A lone arginine supplied the only positive charge in the site we are going to look at, a largely helical surface where leucines sat among polar and acidic side chains. It belonged to our target, a SPOR domain-containing protein from Gammaproteobacteria.

The target's sequence was: MDTQVLAKLLHDAGCNPRSYSIGSDRGASDAFCLVRHGPQWRVFYTERGQAEPPEYVSKDEDQACRYFLQLILELPHNHCVGFFRSQARAEQLYAELHAAGLNPTQDRIPYGGPDDPRFRVFVSGPAIFGARELLGTLPREEA

The starting binder was a nanobody of 113 residues: DVQLQASGGGSVQAGGSLRLSCVASQNIQSFLMLGWYRQVPGSQRERVALILGEYILYAGSVEGRFTISRDNAKNSIYLQMNNLKPEDSAVYYCRAQNYREYWGQGTQVTVSS

In silico complex, binder last:
């Protein structure tokens, strides 16, 4: 397994690309990274743009890719599929996804302040592919 | 729509073996991910074994003792469980996933000392 195969497997498994980075930690925030540094492959977490000490190091690309595959597959992989000012529109999208068996979740964030919230809808893992097939381009937002 | 029927659970003494089976209502060749999970009451469901494309992954606690396999002609997924331990006692669920996930109804495995 090389990094190209790894990237395809993680994508096809419905992993959220915001949760990981392969080949570079540039611009990564709150994500696990797999990066080559000299002869070594290093796995480490970034938080707010600051890299933590590597939790895994190997000179063998296949071993590092297999470690990273298992690590990323254990994450929850929430995908935002709706981002609305209207609670009613978020609830409507949630109901459509729920009826399709895609097990959605939803939340409310104070995005523009306590009186200007946003209502978000999520699906997890490979449900993102079912959501796109059913609904077309995602995420859905206020027109 | 895909239906999964799990079977093969039962009671066995520690050191014994069981073979779980899961029959799908459709061809399993189209699924990216096929797996077995287990759950003890009060805990989250945990991955035991997974087929992902050409790759097979095991939980560390079962590696070397459990073997996942598939039979495309029978639309079936198997879990051979050898050298069973009391901590392997759980409800075992099969899973098949493409852009939707499908779960079997579960089969109880009980391992006594």
């Amino acid at each position: 397994m090389d990094t190209q195969v790894l990237a395809k497997l993680l994508h096809d498994a419905g992993c959220n690309p915001r949760s990981y980075s392969i080949g570079s930690d540039r611009g990564a925030s709150d994500a696990f990274c797999l990066v080559r540094h000299g002869p070594q492959w290093r796995v480490f977490y970034t938080e707010r743009g600051q890299a933590e000490p590597p939790e895994y190091v190997s000179k063998d690309e296949d071993q590092a890719c297999r470690y990273f595959l298992q690590l990323i597959l254990e994450l929850p992989h929430n995908h935002c599929v709706g981002f609305f000012r209207s609670q009613a529109r978020a609830e409507q999208l949630y109901a459509e996804l729920h009826a399709a068996g895609l097990n959605p979740t939803q939340d409310r964030i104070p995005y523009g302040g306590p009186d200007d919230p946003r209502f978000r809808v999520f699906v997890s893992g490979p449900a993102i592919f079912g959501a796109r097939e059913l609904l077309g381009t995602l995420p859905r937002e206020e027109a | 729509d895909v239906q999964l029927q799990a079977s093969g659970g039962g009671s066995v003494q520690a050191g014994g073996s069981l073979r779980l089976s899961c029959v799908a209502s459709q061809n399993i060749q189209s699924f990216l991910m096929l797996g077995w999970y287990r759950q003890v009451p009060g805990s989250q469901r945990e991955r035991v074994a997974l087929i992902l494309g050409e790759y097979i992954l095991y939980a560390g606690s079962v590696e070397g003792r459990f073997t996942i396999s598939r039979d495309n002609a029978k639309n079936s997924i198997y879990l051979q469980m050898n050298n069973l331990k009391p901590e392997d006692s759980a409800v075992y669920y099969c899973r098949a996933q493409n852009y939707r996930e499908y779960w079997g109804q579960g089969t109880q495995v009980t391992v006594s000392s």

Every structure here was predicted, and every verdict on binding was computed from those structures rather than measured. Numbering runs sequentially along each chain, with no antibody scheme.

In the starting model, the nanobody's CDR2 lay against the target's helices, CDR1 reached the target's D12 and A13, and CDR3 met P126 and a nearby loop. Framework residue R47 formed a salt bridge with the target's E74. Each mutant changed one nanobody residue and was compared with the template, meaning the best design so far.

We begin in CDR2 with L57->S, at a leucine that rested on the target's L69 and Q70. This was predicted to be very harmful. The mutant had no reliable placement on the target, probably because a small, polar serine could not replace the leucine's hydrophobic surface.

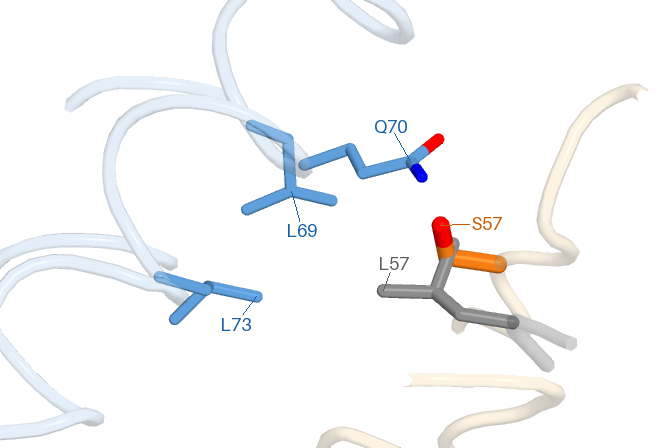
L57->S beside the target's L69, Q70 and L73, with the old side chain gray, the new one orange and target residues blue. In every panel, a dashed line is a polar contact in that particular model; the text follows the consensus of the predictions, so the two can differ.

Over in CDR1, M33->L replaced a methionine that lay against the target's A13. The swap was predicted to be harmless. Leucine kept no consistent contact with the target, which suggested that touching A13 from here was dispensable.

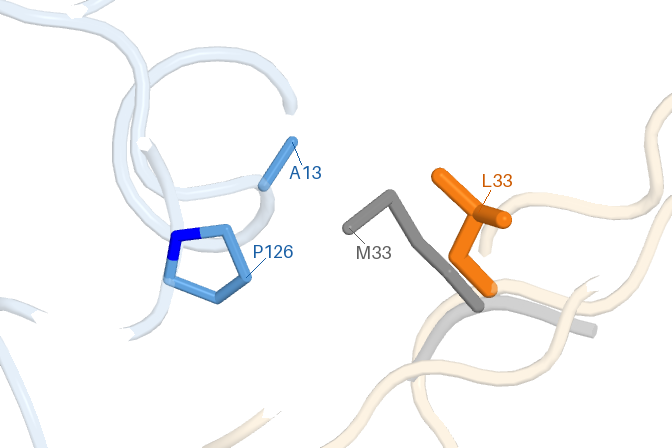
M33->L with the target's A13 and P126.

N98->T altered a CDR3 asparagine that only grazed the target's P126. Expected affinity stayed about the same. Threonine grazed the same proline, so presumably little was at stake for either small polar side chain.

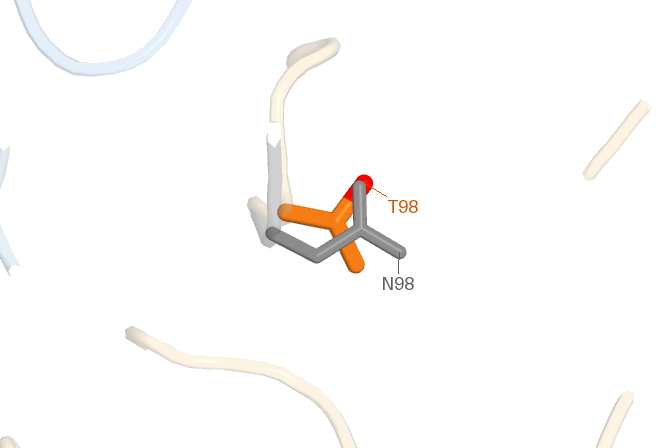
N98->T, with no target residue near enough to draw.

Y55->G removed a CDR2 tyrosine that spread across the target's M1, V5, L9 and R66, that lone arginine. The mutation was expected to reduce affinity sharply, and no convincing complex emerged. Glycine likely left the nonpolar patch uncovered and may also have loosened the loop.

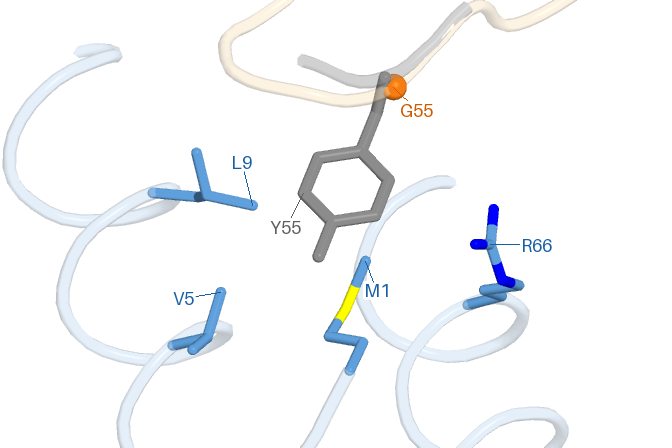
Y55->G laid onto the earlier design's pose, with the target's M1, V5, L9 and R66.

In CDR3, R100->M replaced an arginine that hydrogen-bonded to the backbone of the target's A100. The prediction was that this was harmless. Methionine leaned on the target's L102 instead, so either the new packing made up for the hydrogen bond or neither mattered much.

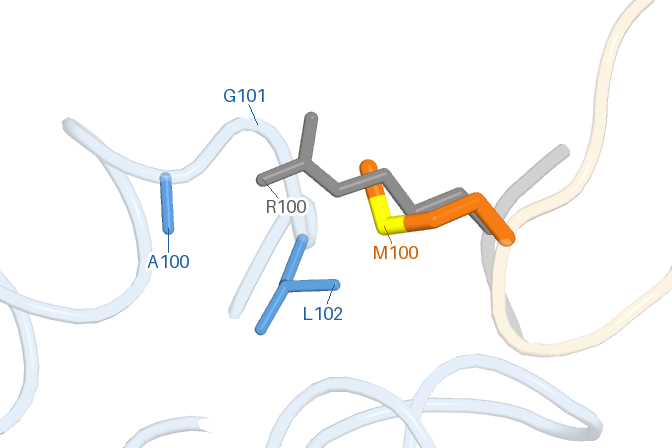
R100->M with the target's A100, G101 and L102.

With L57->Q we returned to the leucine on the target's L69 and Q70. A large drop in affinity was expected, and the binding pose became uncertain. Glutamine had enough length, but its polar amide was probably a poor partner for L69.

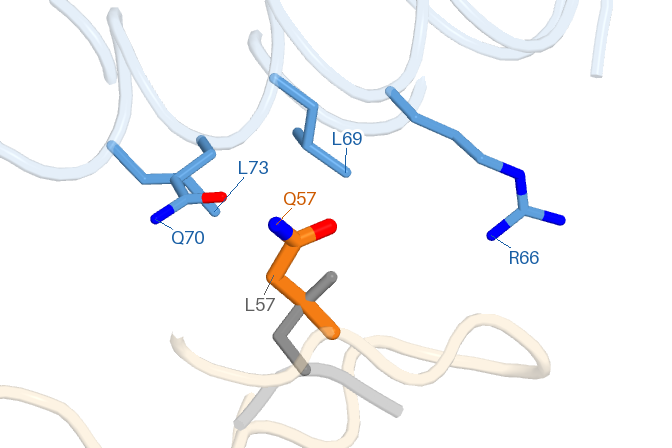
L57->Q with the target's R66, L69, Q70 and L73.

Y55->R put a long, charged side chain where the ring had covered the target's M1, V5, L9 and R66. It was predicted to be very harmful, leaving no dependable pose. A positive charge beside R66 and among nonpolar residues was the likely trouble.

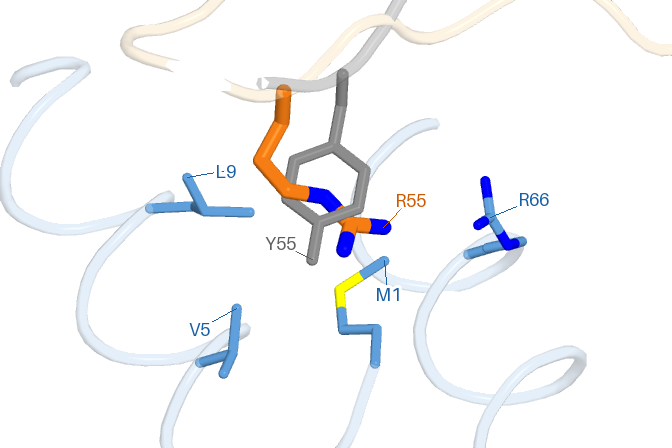
Y55->R with the target's M1, V5, L9 and R66.

Y55->L offered that same patch an aliphatic side chain in place of the ring. This was expected to reduce affinity, though less drastically. Leucine merely brushed the target's L9, R66 and L69. Being hydrophobic was apparently not enough without the reach to settle on them.

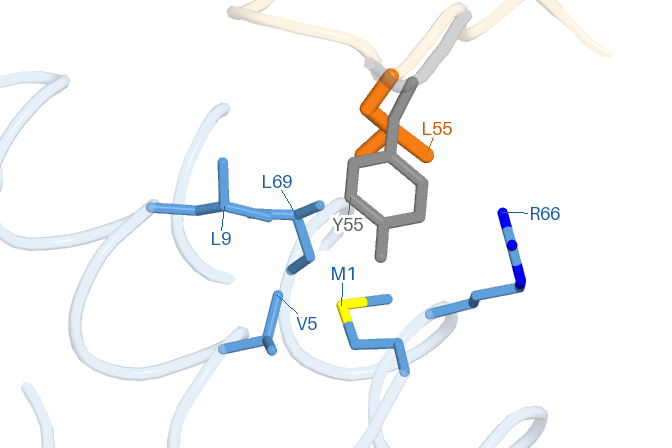
Y55->L with the target's M1, V5, L9, R66 and L69.

M33->V revisited the methionine on the target's A13. Here the predicted harm was large, and the nanobody could not be placed with confidence. Since leucine had been tolerated without touching A13, contacts did not explain this. Perhaps valine, shorter and branched next to the backbone, disturbed the nanobody's own packing.

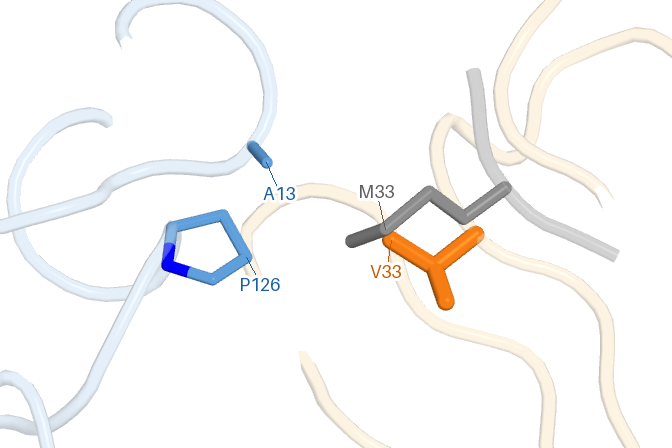
M33->V with the target's A13 and P126.

L57->P brought a proline to the spot facing the target's L69 and Q70. Affinity was expected to fall steeply, with no trustworthy pose. Proline has little reach and no backbone NH, so it may have both lost the packing and distorted the strand.

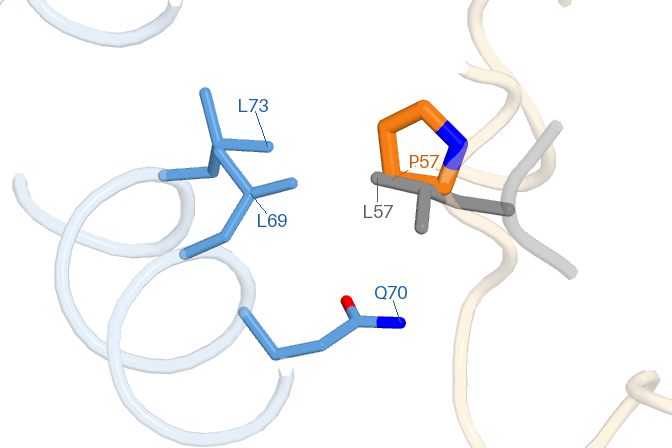
L57->P with the target's L69, Q70 and L73.

L57->Y set a larger, aromatic residue against the same L69 and Q70. It too was predicted to be very harmful, and the complex was again uncertain. The ring was probably too bulky. Taken together, the substitutions here pointed to a snug space suited to leucine's size and nonpolar character.

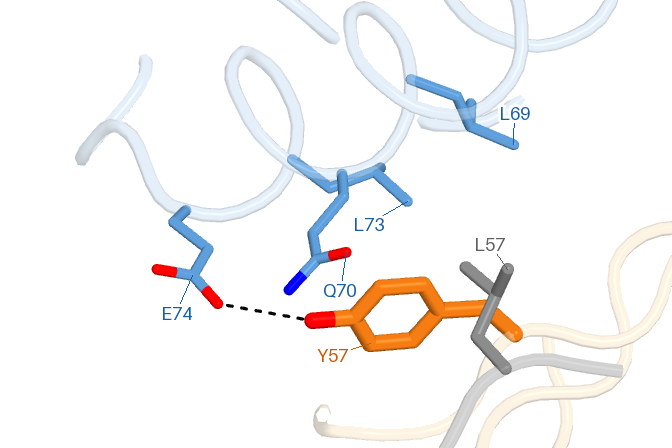
L57->Y with the target's L69, Q70, L73 and E74.

Q97->I changed a CDR3 glutamine that rested on the target's P126. The mutation was expected to reduce affinity, and it gave no well-defined pose. Isoleucine might seem a natural partner for proline, but its branched shape may have fitted the base of the loop poorly.

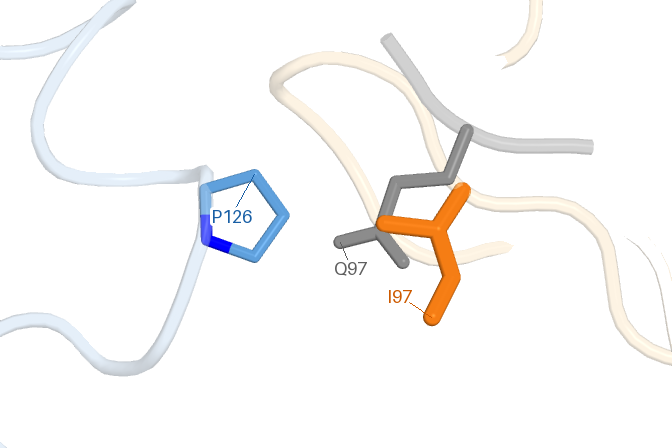
Q97->I with the target's P126.

Y55->Q placed a neutral amide where tyrosine had covered the target's M1, V5, L9 and R66. This one was predicted to be harmless. Glutamine kept the packing on L9 and hydrogen-bonded to R66, which plausibly compensated for the lost ring. Notice that it could accept a hydrogen bond from the target's arginine, as leucine and arginine side chains could not.

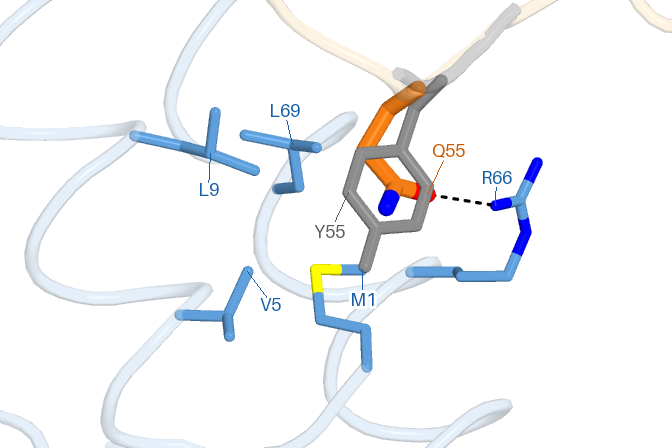
Y55->Q with the target's M1, V5, L9, R66 and L69.

G53->S added a side chain at a CDR2 glycine that had no regular contact with the target. It was predicted to be helpful, and this mutant became the template. Serine only skimmed the target's L9, hardly enough to explain the gain. It may have steadied the loop by restricting the backbone.

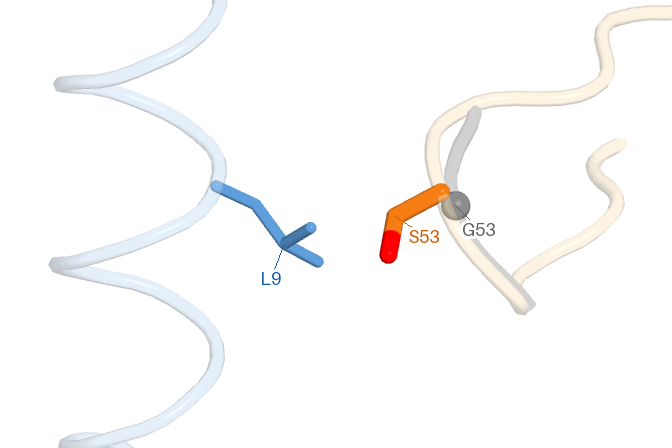
G53->S with the target's L9.

On that template came R100->G, at an arginine that now lay against the target's G101 and hydrogen-bonded to its backbone. The mutation was expected to enhance affinity and was carried forward. Glycine lightly touched the target's G101, L102 and N103, but more happened elsewhere. The nanobody's L32 gained packing on P126, while its Y99 met F129 and formed a backbone-to-backbone hydrogen bond with A127. Shedding a long side chain, which methionine had not done, probably let CDR3 settle closer.

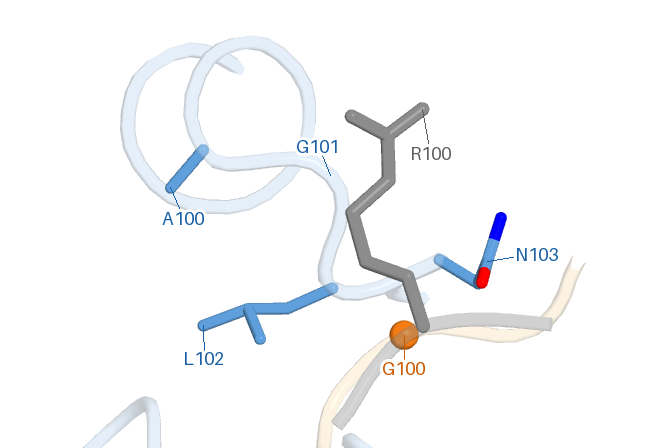
R100->G with the target's A100, G101, L102 and N103.

L52->Y enlarged a CDR2 leucine that sat on the target's L9 and L69. This was predicted to be helpful, so it joined G53->S + R100->G in the template. Tyrosine kept both contacts, added packing on A13 and hydrogen-bonded to the backbone of L9 and A13, although the nanobody's L32 lost its contact with D12. The ring seemingly filled space between the helices while its hydroxyl found polar partners.

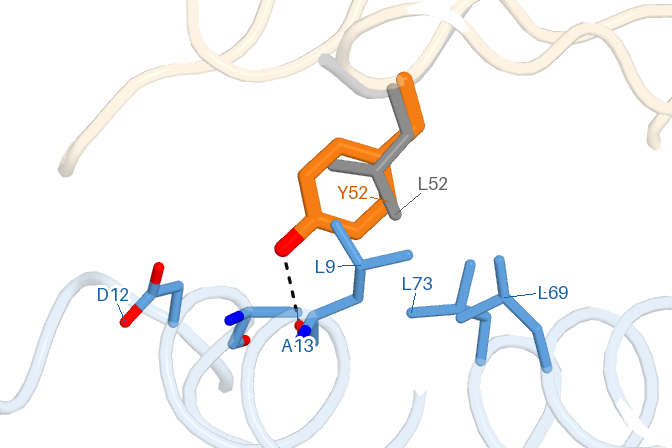
L52->Y with the target's L9, D12, A13, L69 and L73.

Y99->I replaced a CDR3 tyrosine that by now covered the target's P126, F129, G130 and E133, with a hydrogen bond to E133 and the backbone bond to A127. The change was expected to reduce affinity, so the template stood. Isoleucine retained only the packing on G130. Elsewhere, the nanobody's R47 gained contact with L73 and its L57 lost contact with R66. The broad ring and its hydroxyl had likely been anchoring CDR3.

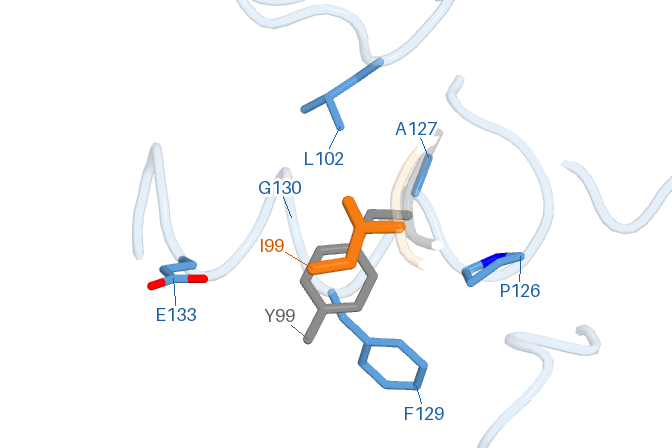
Y99->I with the target's L102, P126, A127, F129, G130 and E133.

Y55->F removed just the hydroxyl from the tyrosine on the target's M1, V5, L9 and R66. It was predicted to be harmless but no improvement, and tyrosine stayed. Phenylalanine still covered M1, V5 and L9, though not R66, suggesting that the ring did most of the work.

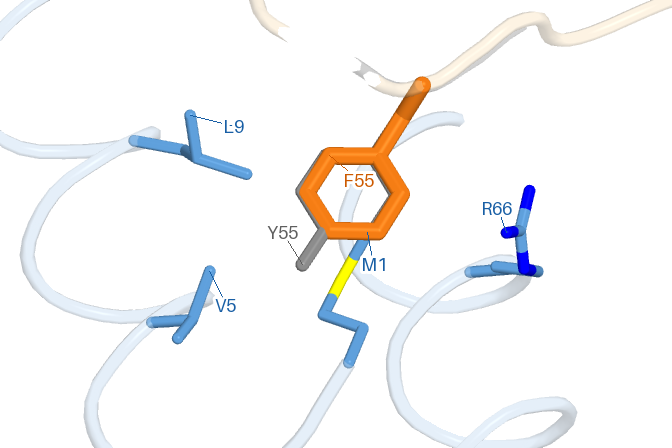
Y55->F with the target's M1, V5, L9 and R66.

The best design overall therefore carried L52->Y + G53->S + R100->G. Its interface was modelled with confidence, and its expected affinity was far above that of the starting nanobody.

Its sequence was: DVQLQASGGGSVQAGGSLRLSCVASQNIQSFLMLGWYRQVPGSQRERVALIYSEYILYAGSVEGRFTISRDNAKNSIYLQMNNLKPEDSAVYYCRAQNYGEYWGQGTQVTVSS

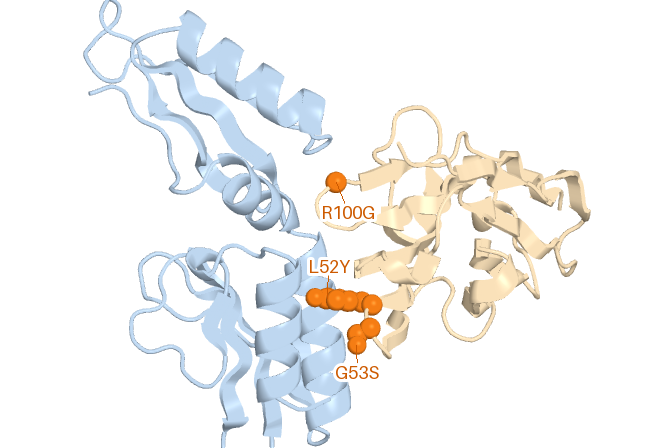
The whole final complex, with the target pale blue, the binder pale orange and the side chains that differ from the start as orange spheres.

So what did this target want from a binder? The predictions favored a CDR2 fitted closely to its helices: tyrosine at 52 to reach the target's L9, A13 and L69, serine over glycine at 53, and leucine at 57 against R66, L69 and Q70. At 55 they favored an aromatic ring over the target's M1, V5 and L9, or a glutamine able to bond with R66. In CDR3 they favored glutamine at 97 on the target's P126, tyrosine at 99 reaching F129 and E133, and glycine at 100. The nanobody's R47 kept its salt bridge to E74, although no mutant tested its worth.

The predictions counted against small, polar, rigid or oversized replacements at 57, against glycine, leucine or a positive charge at 55, against valine at 33, and against isoleucine at 97 or 99. Above all, they favored side chains shaped for their own patch of the target, with polar groups placed where a partner could meet them.